# Sequence changes in a minibinder against a SnoaL-like domain-containing protein

The target was a SnoaL-like domain-containing protein.

Target sequence: MDPLERLLAERACERLIIDFVHRLDLGEPGSVAELFTEDGVWEWPPPGGDGRRAEGREALRTYFGSRPADRLSRRVMSNILVTVTSPDTATATSYFTTYRVDGHEGDGQGPVPPGPPVQVGQYEDEFRRSAEGTWLAAGGARRRGSFGGPTPVVRAGTS

Starting binder sequence: SKELEQELKAISFYFIDEAEDIFEENGGRGKITEDDWRKMFKDPAFQKLFAAFLKKIAEVIKKYQ

This is the structural model for those sequences.
Amino acid sequence: MDPLERLLAERACERLIIDFVHRLDLGEPGSVAELFTEDGVWEWPPPGGDGRRAEGREALRTYFGSRPADRLSRRVMSNILVTVTSPDTATATSYFTTYRVDGHEGDGQGPVPPGPPVQVGQYEDEFRRSAEGTWLAAGGARRRGSFGGPTPVVRAGTS
Amino acid sequence: SKELEQELKAISFYFIDEAEDIFEENGGRGKITEDDWRKMFKDPAFQKLFAAFLKKIAEVIKKYQ
Repeated sequence: MDPLERLLAERACERLIIDFVHRLDLGEPGSVAELFTEDGVWEWPPPGGDGRRAEGREALRTYFGSRPADRLSRRVMSNILVTVTSPDTATATSYFTTYRVDGHEGDGQGPVPPGPPVQVGQYEDEFRRSAEGTWLAAGGARRRGSFGGPTPVVRAGTS
Repeated sequence: SKELEQELKAISFYFIDEAEDIFEENGGRGKITEDDWRKMFKDPAFQKLFAAFLKKIAEVIKKYQ
């Protein structure tokens, strides 16, 4: 594969990952379905998940669109590693760190101060390039049981 | 209908995923047991999630009447 073509594929897939969290946090959450292929899948694989699969753009639109309107979140993506596996396929692993406030009471006073992160986890994604040359997500997965947020360190017998 | 079933399934998946988030945020690990569910029904965050879930279910059912 031509090195420039590979680099462009990597950047296109990385952009999809970033666009996904922008839509969740700043836009209409159900619109993330548009970043997927028509047969796109979101899943919760074992271990940690029970193997549930939401399949197709309409299922994805409904699942992600169920997010409450009064939730403020900032999902910070890090350690984004895209691997191009063929001219038309790629995979990625990325970490997410979520800061979230539910039931925001704002009346235009300004941003709510962030608390500690509520979650640290990872996504595993699959991408496919269409015949028109457009990269889309063919699958995404959320892993459970790897991270849940910082585990408190309890020290016995403080004097 | 097939469309109704698909939407109810998707809403249910969202509810389950969020319930698991609350469980883990409360220090839970592994599968949610019957006792864990009882405890979660006393949690205000879960109560809010459950109320929103019921409202969303009703809205979807109404859409297909």

All structures and binding effects described here were predicted by computation, and none was measured.

## 1. Ala10Met

Ala10Met, in the binder's first helix, was predicted to improve binding. Alanine had rested against target Ala59, Thr62 and Tyr63, and methionine kept these partners while also reaching target Ala54, which binder Phe13 gave up. Binder Glu7 and Tyr14 gained packing against target Thr62 and Pro68, respectively. The longer nonpolar side chain probably filled this patch more completely, and the mutant became the parent sequence.

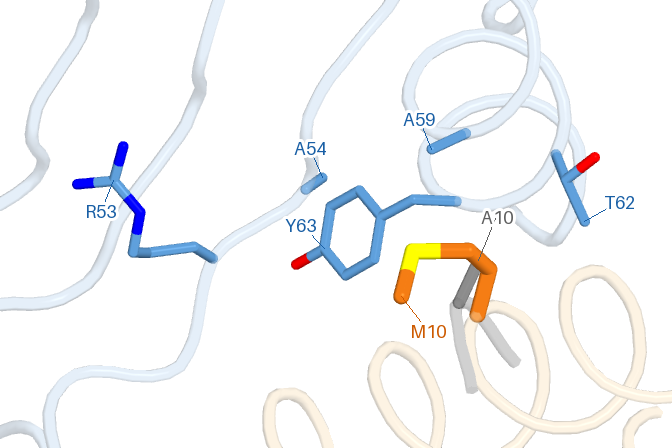
Ala10Met, with the old side chain in gray, the new one in orange, and target Arg53, Ala54, Ala59, Thr62 and Tyr63 in blue. Only one of the repeated predictions is pictured each time, with dashes for its possible hydrogen bonds; the discussion ignores those that don't recur across predictions.

## 2. Tyr14Leu/Arg29Asn

Predicted affinity decreased with Tyr14Leu/Arg29Asn. Leucine still touched target Tyr63 and Ser66 but lacked the tyrosine's packing against Arg67 and Pro68 and its hydrogen bond to Arg71. In a binder loop, Asn29 lost the arginine's hydrogen bond to the backbone of target Gly148. Either loss could have mattered, and neither change was kept.

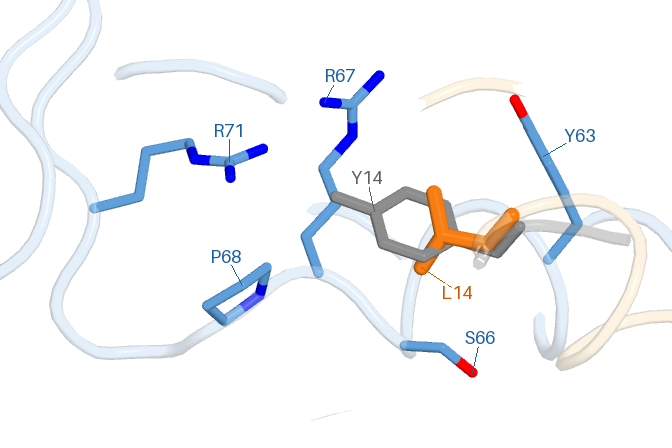
Tyr14Leu beside target Tyr63, Ser66, Arg67, Pro68 and Arg71.

## 3. Asp21Leu/Arg29Val/Lys56Arg

The Asp21Leu/Arg29Val/Lys56Arg mutant ranked worse and was discarded. In helix 1, Asp21 had formed salt bridges with target Arg142 and Arg144 and a hydrogen bond with Gln119, whereas leucine merely lay against Gln119. Removing a negative charge beside these arginines was a plausible cause, although Val29 also lost the loop's hydrogen bond. Arg56, in helix 3, found no lasting partner.

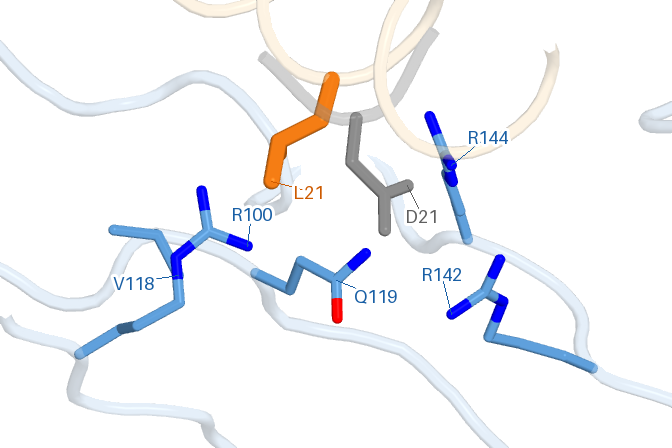
Asp21Leu with target Gln119, Arg142 and Arg144.

## 4. Tyr14Glu/Asp21Tyr

Tyr14Glu/Asp21Tyr was predicted to impair binding severely, so the parent sequence stood. Glu14 did not reach target Arg67, Pro68 or Arg71, and Tyr21 traded the aspartate's salt bridges for packing against target Arg100, Val118 and Gln119. Between them, binder Asp17 lost its hydrogen bonds to target Trp44 and Tyr63, suggesting that the disturbance spread along the helix.

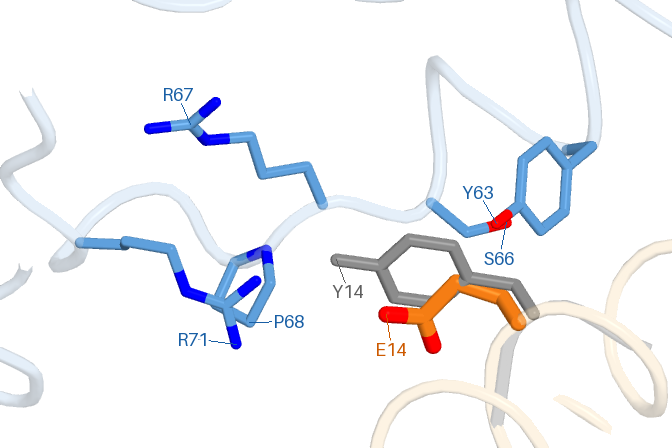
Tyr14Glu near target Tyr63, Ser66, Arg67 and Pro68.

## 5. Met10Asn

Met10Asn ranked far worse and was not retained. The binder could no longer be placed reliably on the target, leaving no new contacts to interpret. A short, polar amide was presumably ill suited to the largely nonpolar patch that methionine had covered.

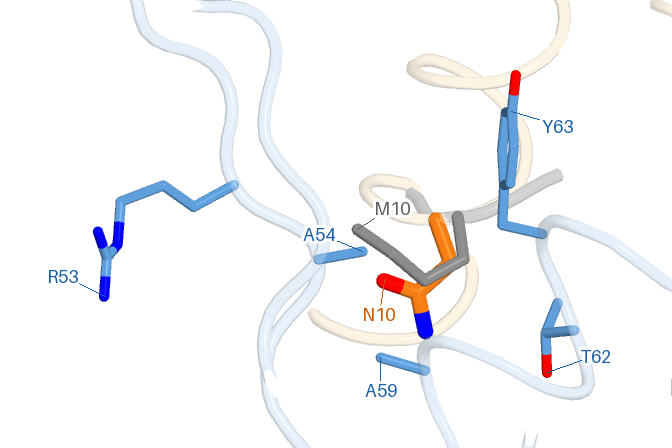
Met10Asn with target Ala54, Ala59, Thr62 and Tyr63.

## 6. Ala45Thr

Ala45Thr was predicted to be harmless, ranking about level with the parent sequence. Neither residue at this helix 3 position engaged the target consistently, which probably explained the indifference. The change was not carried forward.

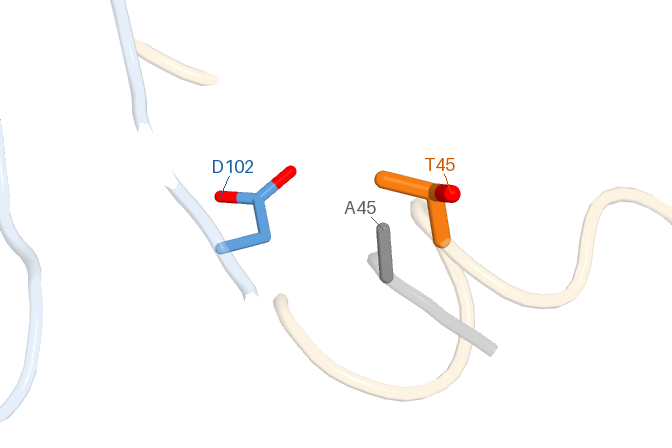
Ala45Thr and target Asp102.

## 7. Met10Ala/Glu25Leu

Met10Ala/Glu25Leu was predicted to be harmful and was dropped. The binder shifted on the target, position 10 lost target Ala54, and the packing gained by binder Glu7 and Tyr14 in the first mutant disappeared. Late in helix 1, Leu25 stayed against target Val118 but could not replace the salt bridge to Arg100. The first mutant implicated the return to alanine, while the share of Glu25Leu was unresolved.

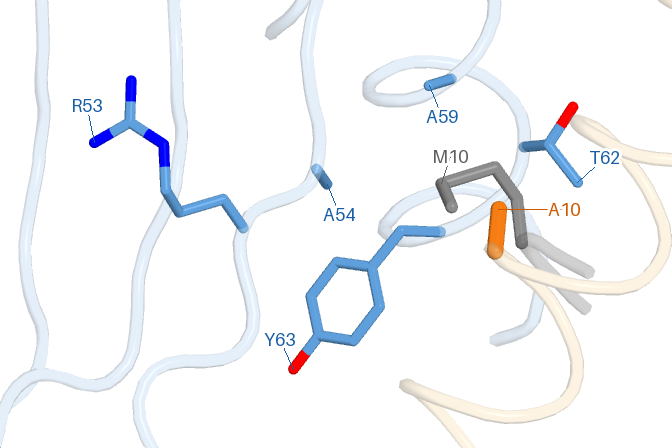
Met10Ala beside target Ala54, Ala59, Thr62 and Tyr63.

## 8. Tyr14Phe/Glu25Gly

With Tyr14Phe/Glu25Gly, predicted affinity was essentially unchanged, and the parent sequence was kept. Phenylalanine preserved the ring's packing against target Tyr63, Ser66, Arg67 and Pro68, losing only the hydrogen bond to Arg71. Glycine gave up target Arg100 and Val118. Either these lost contacts mattered little or the two changes offset each other.

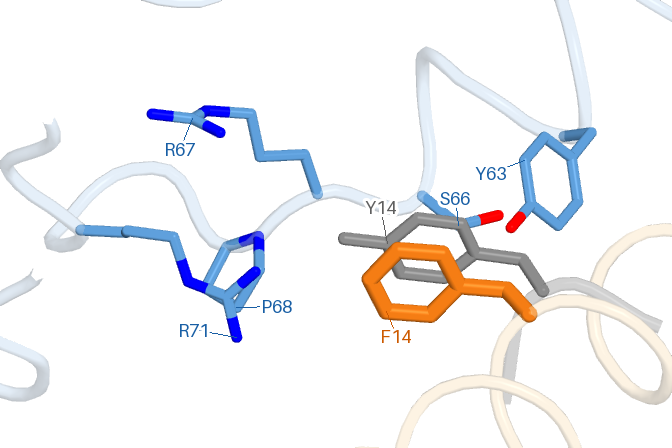
Tyr14Phe with target Tyr63, Ser66, Arg67, Pro68 and Arg71.

## 9. Glu18Leu

Glu18Leu, midway along helix 1, lowered predicted affinity and was rejected. Glutamate had formed a salt bridge with target Arg71, which leucine only grazed, and binder Asp17 also lost its bridge to target Arg142. A negative charge appeared to suit this basic surface better than a hydrocarbon side chain.

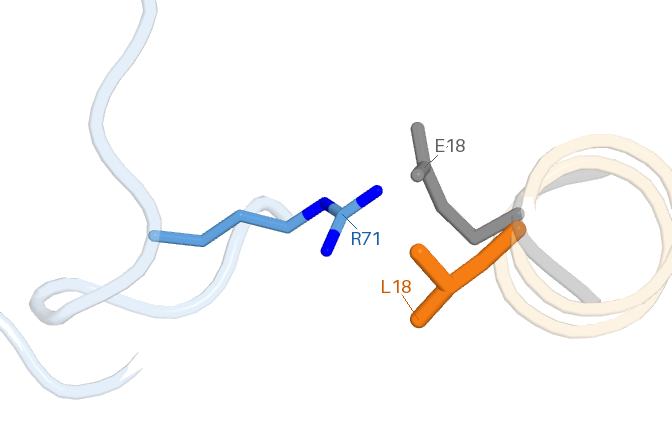
Glu18Leu and target Arg71.

## 10. Tyr14Phe/Lys48Arg

Tyr14Phe/Lys48Arg ranked better and became the parent sequence. Phe14 again kept the aromatic packing without the hydrogen bond to target Arg71, while neither lysine nor arginine at position 48, in helix 3, held a stable contact. The contacts did not explain the gain, and neither change was tested alone.

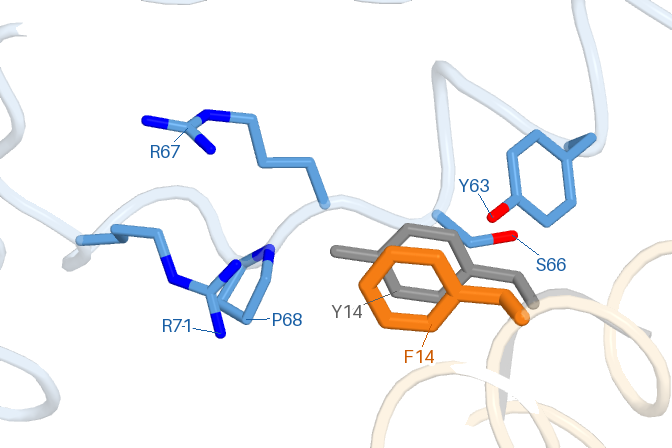
Tyr14Phe among target Tyr63, Ser66, Arg67, Pro68 and Arg71.

## 11. Asp17Ser

Asp17Ser was predicted to impair binding, and aspartate was retained. From the middle of helix 1, it had hydrogen-bonded to target Trp44 and Tyr63 and formed salt bridges with Arg142 and Arg144. Serine kept only the bond to Tyr63, probably because a small, neutral hydroxyl could not serve the aromatic donors and the arginines together.

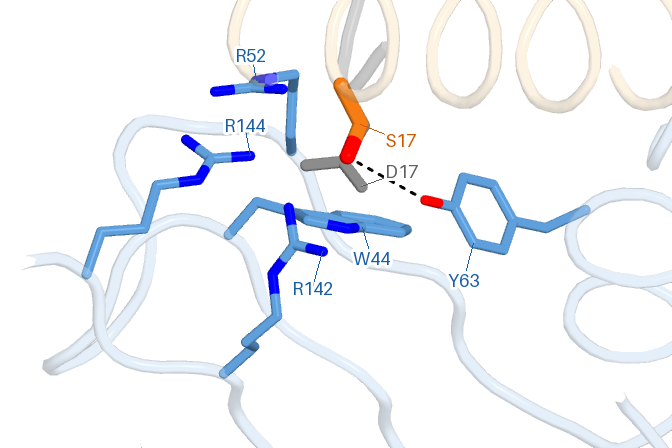
Asp17Ser with target Trp44, Tyr63, Arg142 and Arg144.

## 12. Gln47Arg/Ala52Asn/Lys56Asn

Predicted affinity increased with Gln47Arg/Ala52Asn/Lys56Asn, and all three helix 3 changes entered the parent sequence. None of the old residues had engaged the target steadily. Asn52 and Asn56 now both hydrogen-bonded to the backbone of target Ser66, Asn52 packed against target Pro68, and binder Gln6 reached target Ala59. Arg47 had no regular partner, so the amides may have given helix 3 a foothold, although no mutant separated the three changes.

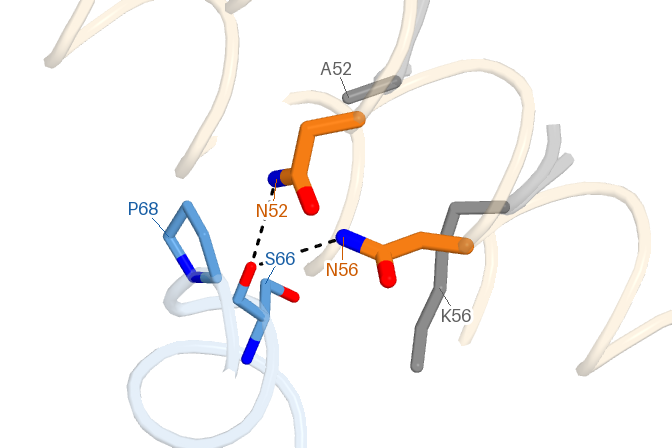
Ala52Asn/Lys56Asn beside target Ser66 and Pro68.

## 13. Ile16Tyr/Asp17Ile/Asn52Phe

Ile16Tyr/Asp17Ile/Asn52Phe ranked far worse and was set aside. In helix 1, Tyr16 lay against target Arg52 as isoleucine had, but Ile17 lost all the aspartate's polar interactions and only touched target Trp44. Binder Phe52 kept target Pro68 without the bond to Ser66. Binder Phe13 and Glu20 also lost their polar links to target Arg52. Nonpolar packing apparently could not compensate for these combined losses.

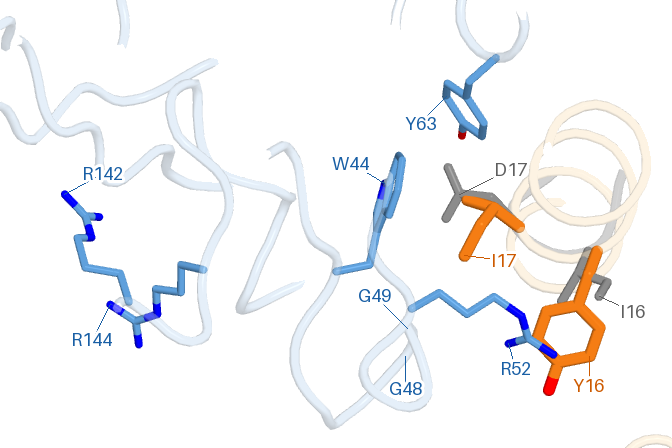
Ile16Tyr/Asp17Ile with target Trp44, Arg52, Tyr63, Arg142 and Arg144.

## 14. Phe14Glu

Phe14Glu was predicted to be harmful and was not adopted. Glutamate remained against target Tyr63, Ser66 and Arg67 but lost Pro68, and binder Phe13 parted from target Trp44. New salt bridges from binder Glu18 and Glu25 to target Arg67 and Arg71, respectively, did not make up the difference. The site seemed to prefer a broad ring to an extra charge.

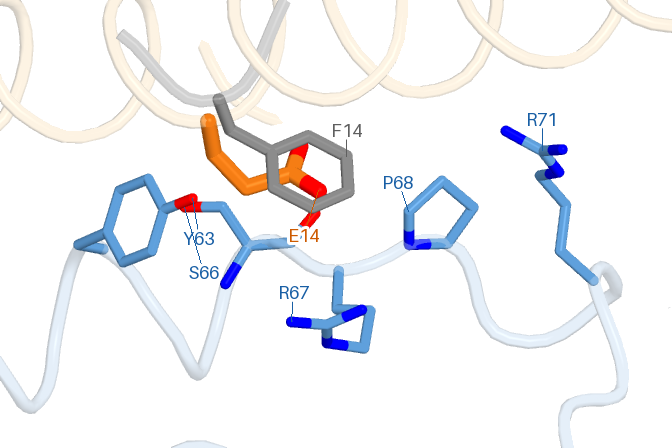
Phe14Glu near target Tyr63, Ser66, Arg67, Pro68 and Arg71.

## 15. Ile11Gln/Glu25Met

Predicted affinity decreased sharply with Ile11Gln/Glu25Met, which was discarded. In helix 1, Ile11 had only brushed target Thr62 and Ser66, whereas glutamine hydrogen-bonded to Ser66. Met25 exchanged the salt bridge with target Arg100 for packing against Val118 and a backbone hydrogen bond with Arg155. Binder Phe13 lost its backbone hydrogen bond with target Arg52. Since contacts were gained as well as lost, and the Arg100 bridge had been removed without net cost in mutant 8, the size of the decline remained unexplained.

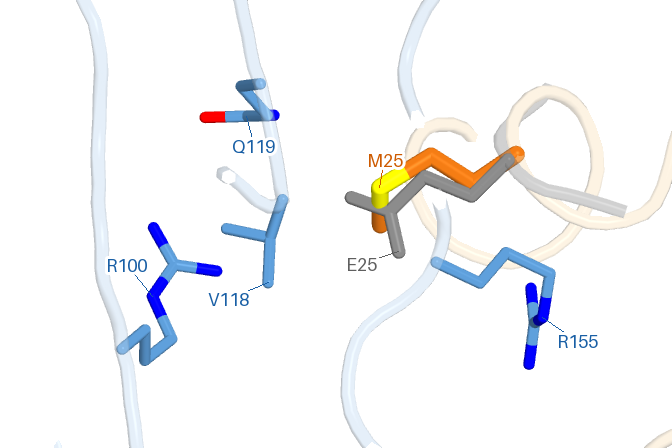
Glu25Met with target Arg100, Val118, Gln119 and Arg155.

## 16. Glu7Ala/Met10Glu/Asp21Ile

Glu7Ala/Met10Glu/Asp21Ile ranked far worse than the parent sequence and was not kept. Ala7 scarcely reached target Thr62, and Glu10 lost target Ala54 while bringing a charge to a largely nonpolar patch. Ile21 touched target Gln119 but lost the bridges to Arg142 and Arg144. The changes at positions 10 and 21 echoed earlier unfavorable mutants, though their individual effects could not be separated.

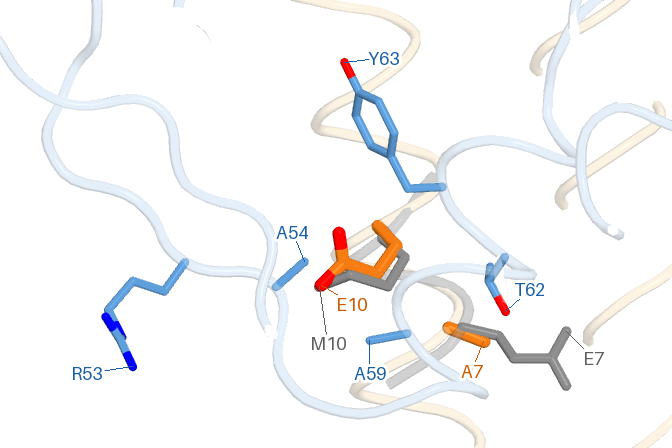
Glu7Ala/Met10Glu beside target Ala54, Ala59, Thr62 and Tyr63.

## The final design and the target's preferences

The best design was mutant 12, which carried Ala10Met/Tyr14Phe/Gln47Arg/Lys48Arg/Ala52Asn/Lys56Asn. It ranked far better than the starting binder, and its interface was predicted with confidence.

Final binder sequence: SKELEQELKMISFFFIDEAEDIFEENGGRGKITEDDWRKMFKDPAFRRLFANFLKNIAEVIKKYQ

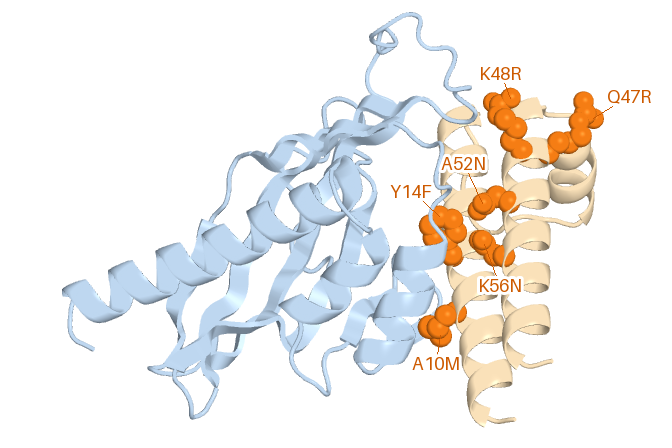
The final complex, with the target in pale blue, the binder in pale orange and the side chains that differ from the start as orange spheres.

The predictions favored an interface carried by helix 1, with a nonpolar stretch followed by an acidic one. Binder position 10 did best with methionine against target Ala54, Ala59, Thr62 and Tyr63, and position 14 with an aromatic ring spanning target Tyr63 to Pro68. Binder Phe13, never varied, lay against target Trp44, Arg52 and Tyr63. Carboxylates were favored at position 17, facing target Arg142 and Arg144, and at position 18, facing target Arg71. The same probably held at position 21, which was changed only in combination. In helix 3, the best design offered asparagines at positions 52 and 56 to the backbone of target Ser66.

The predictions argued against small or polar residues at position 10, loss of the ring at position 14, and neutral replacements for the acids at positions 17, 18 and 21.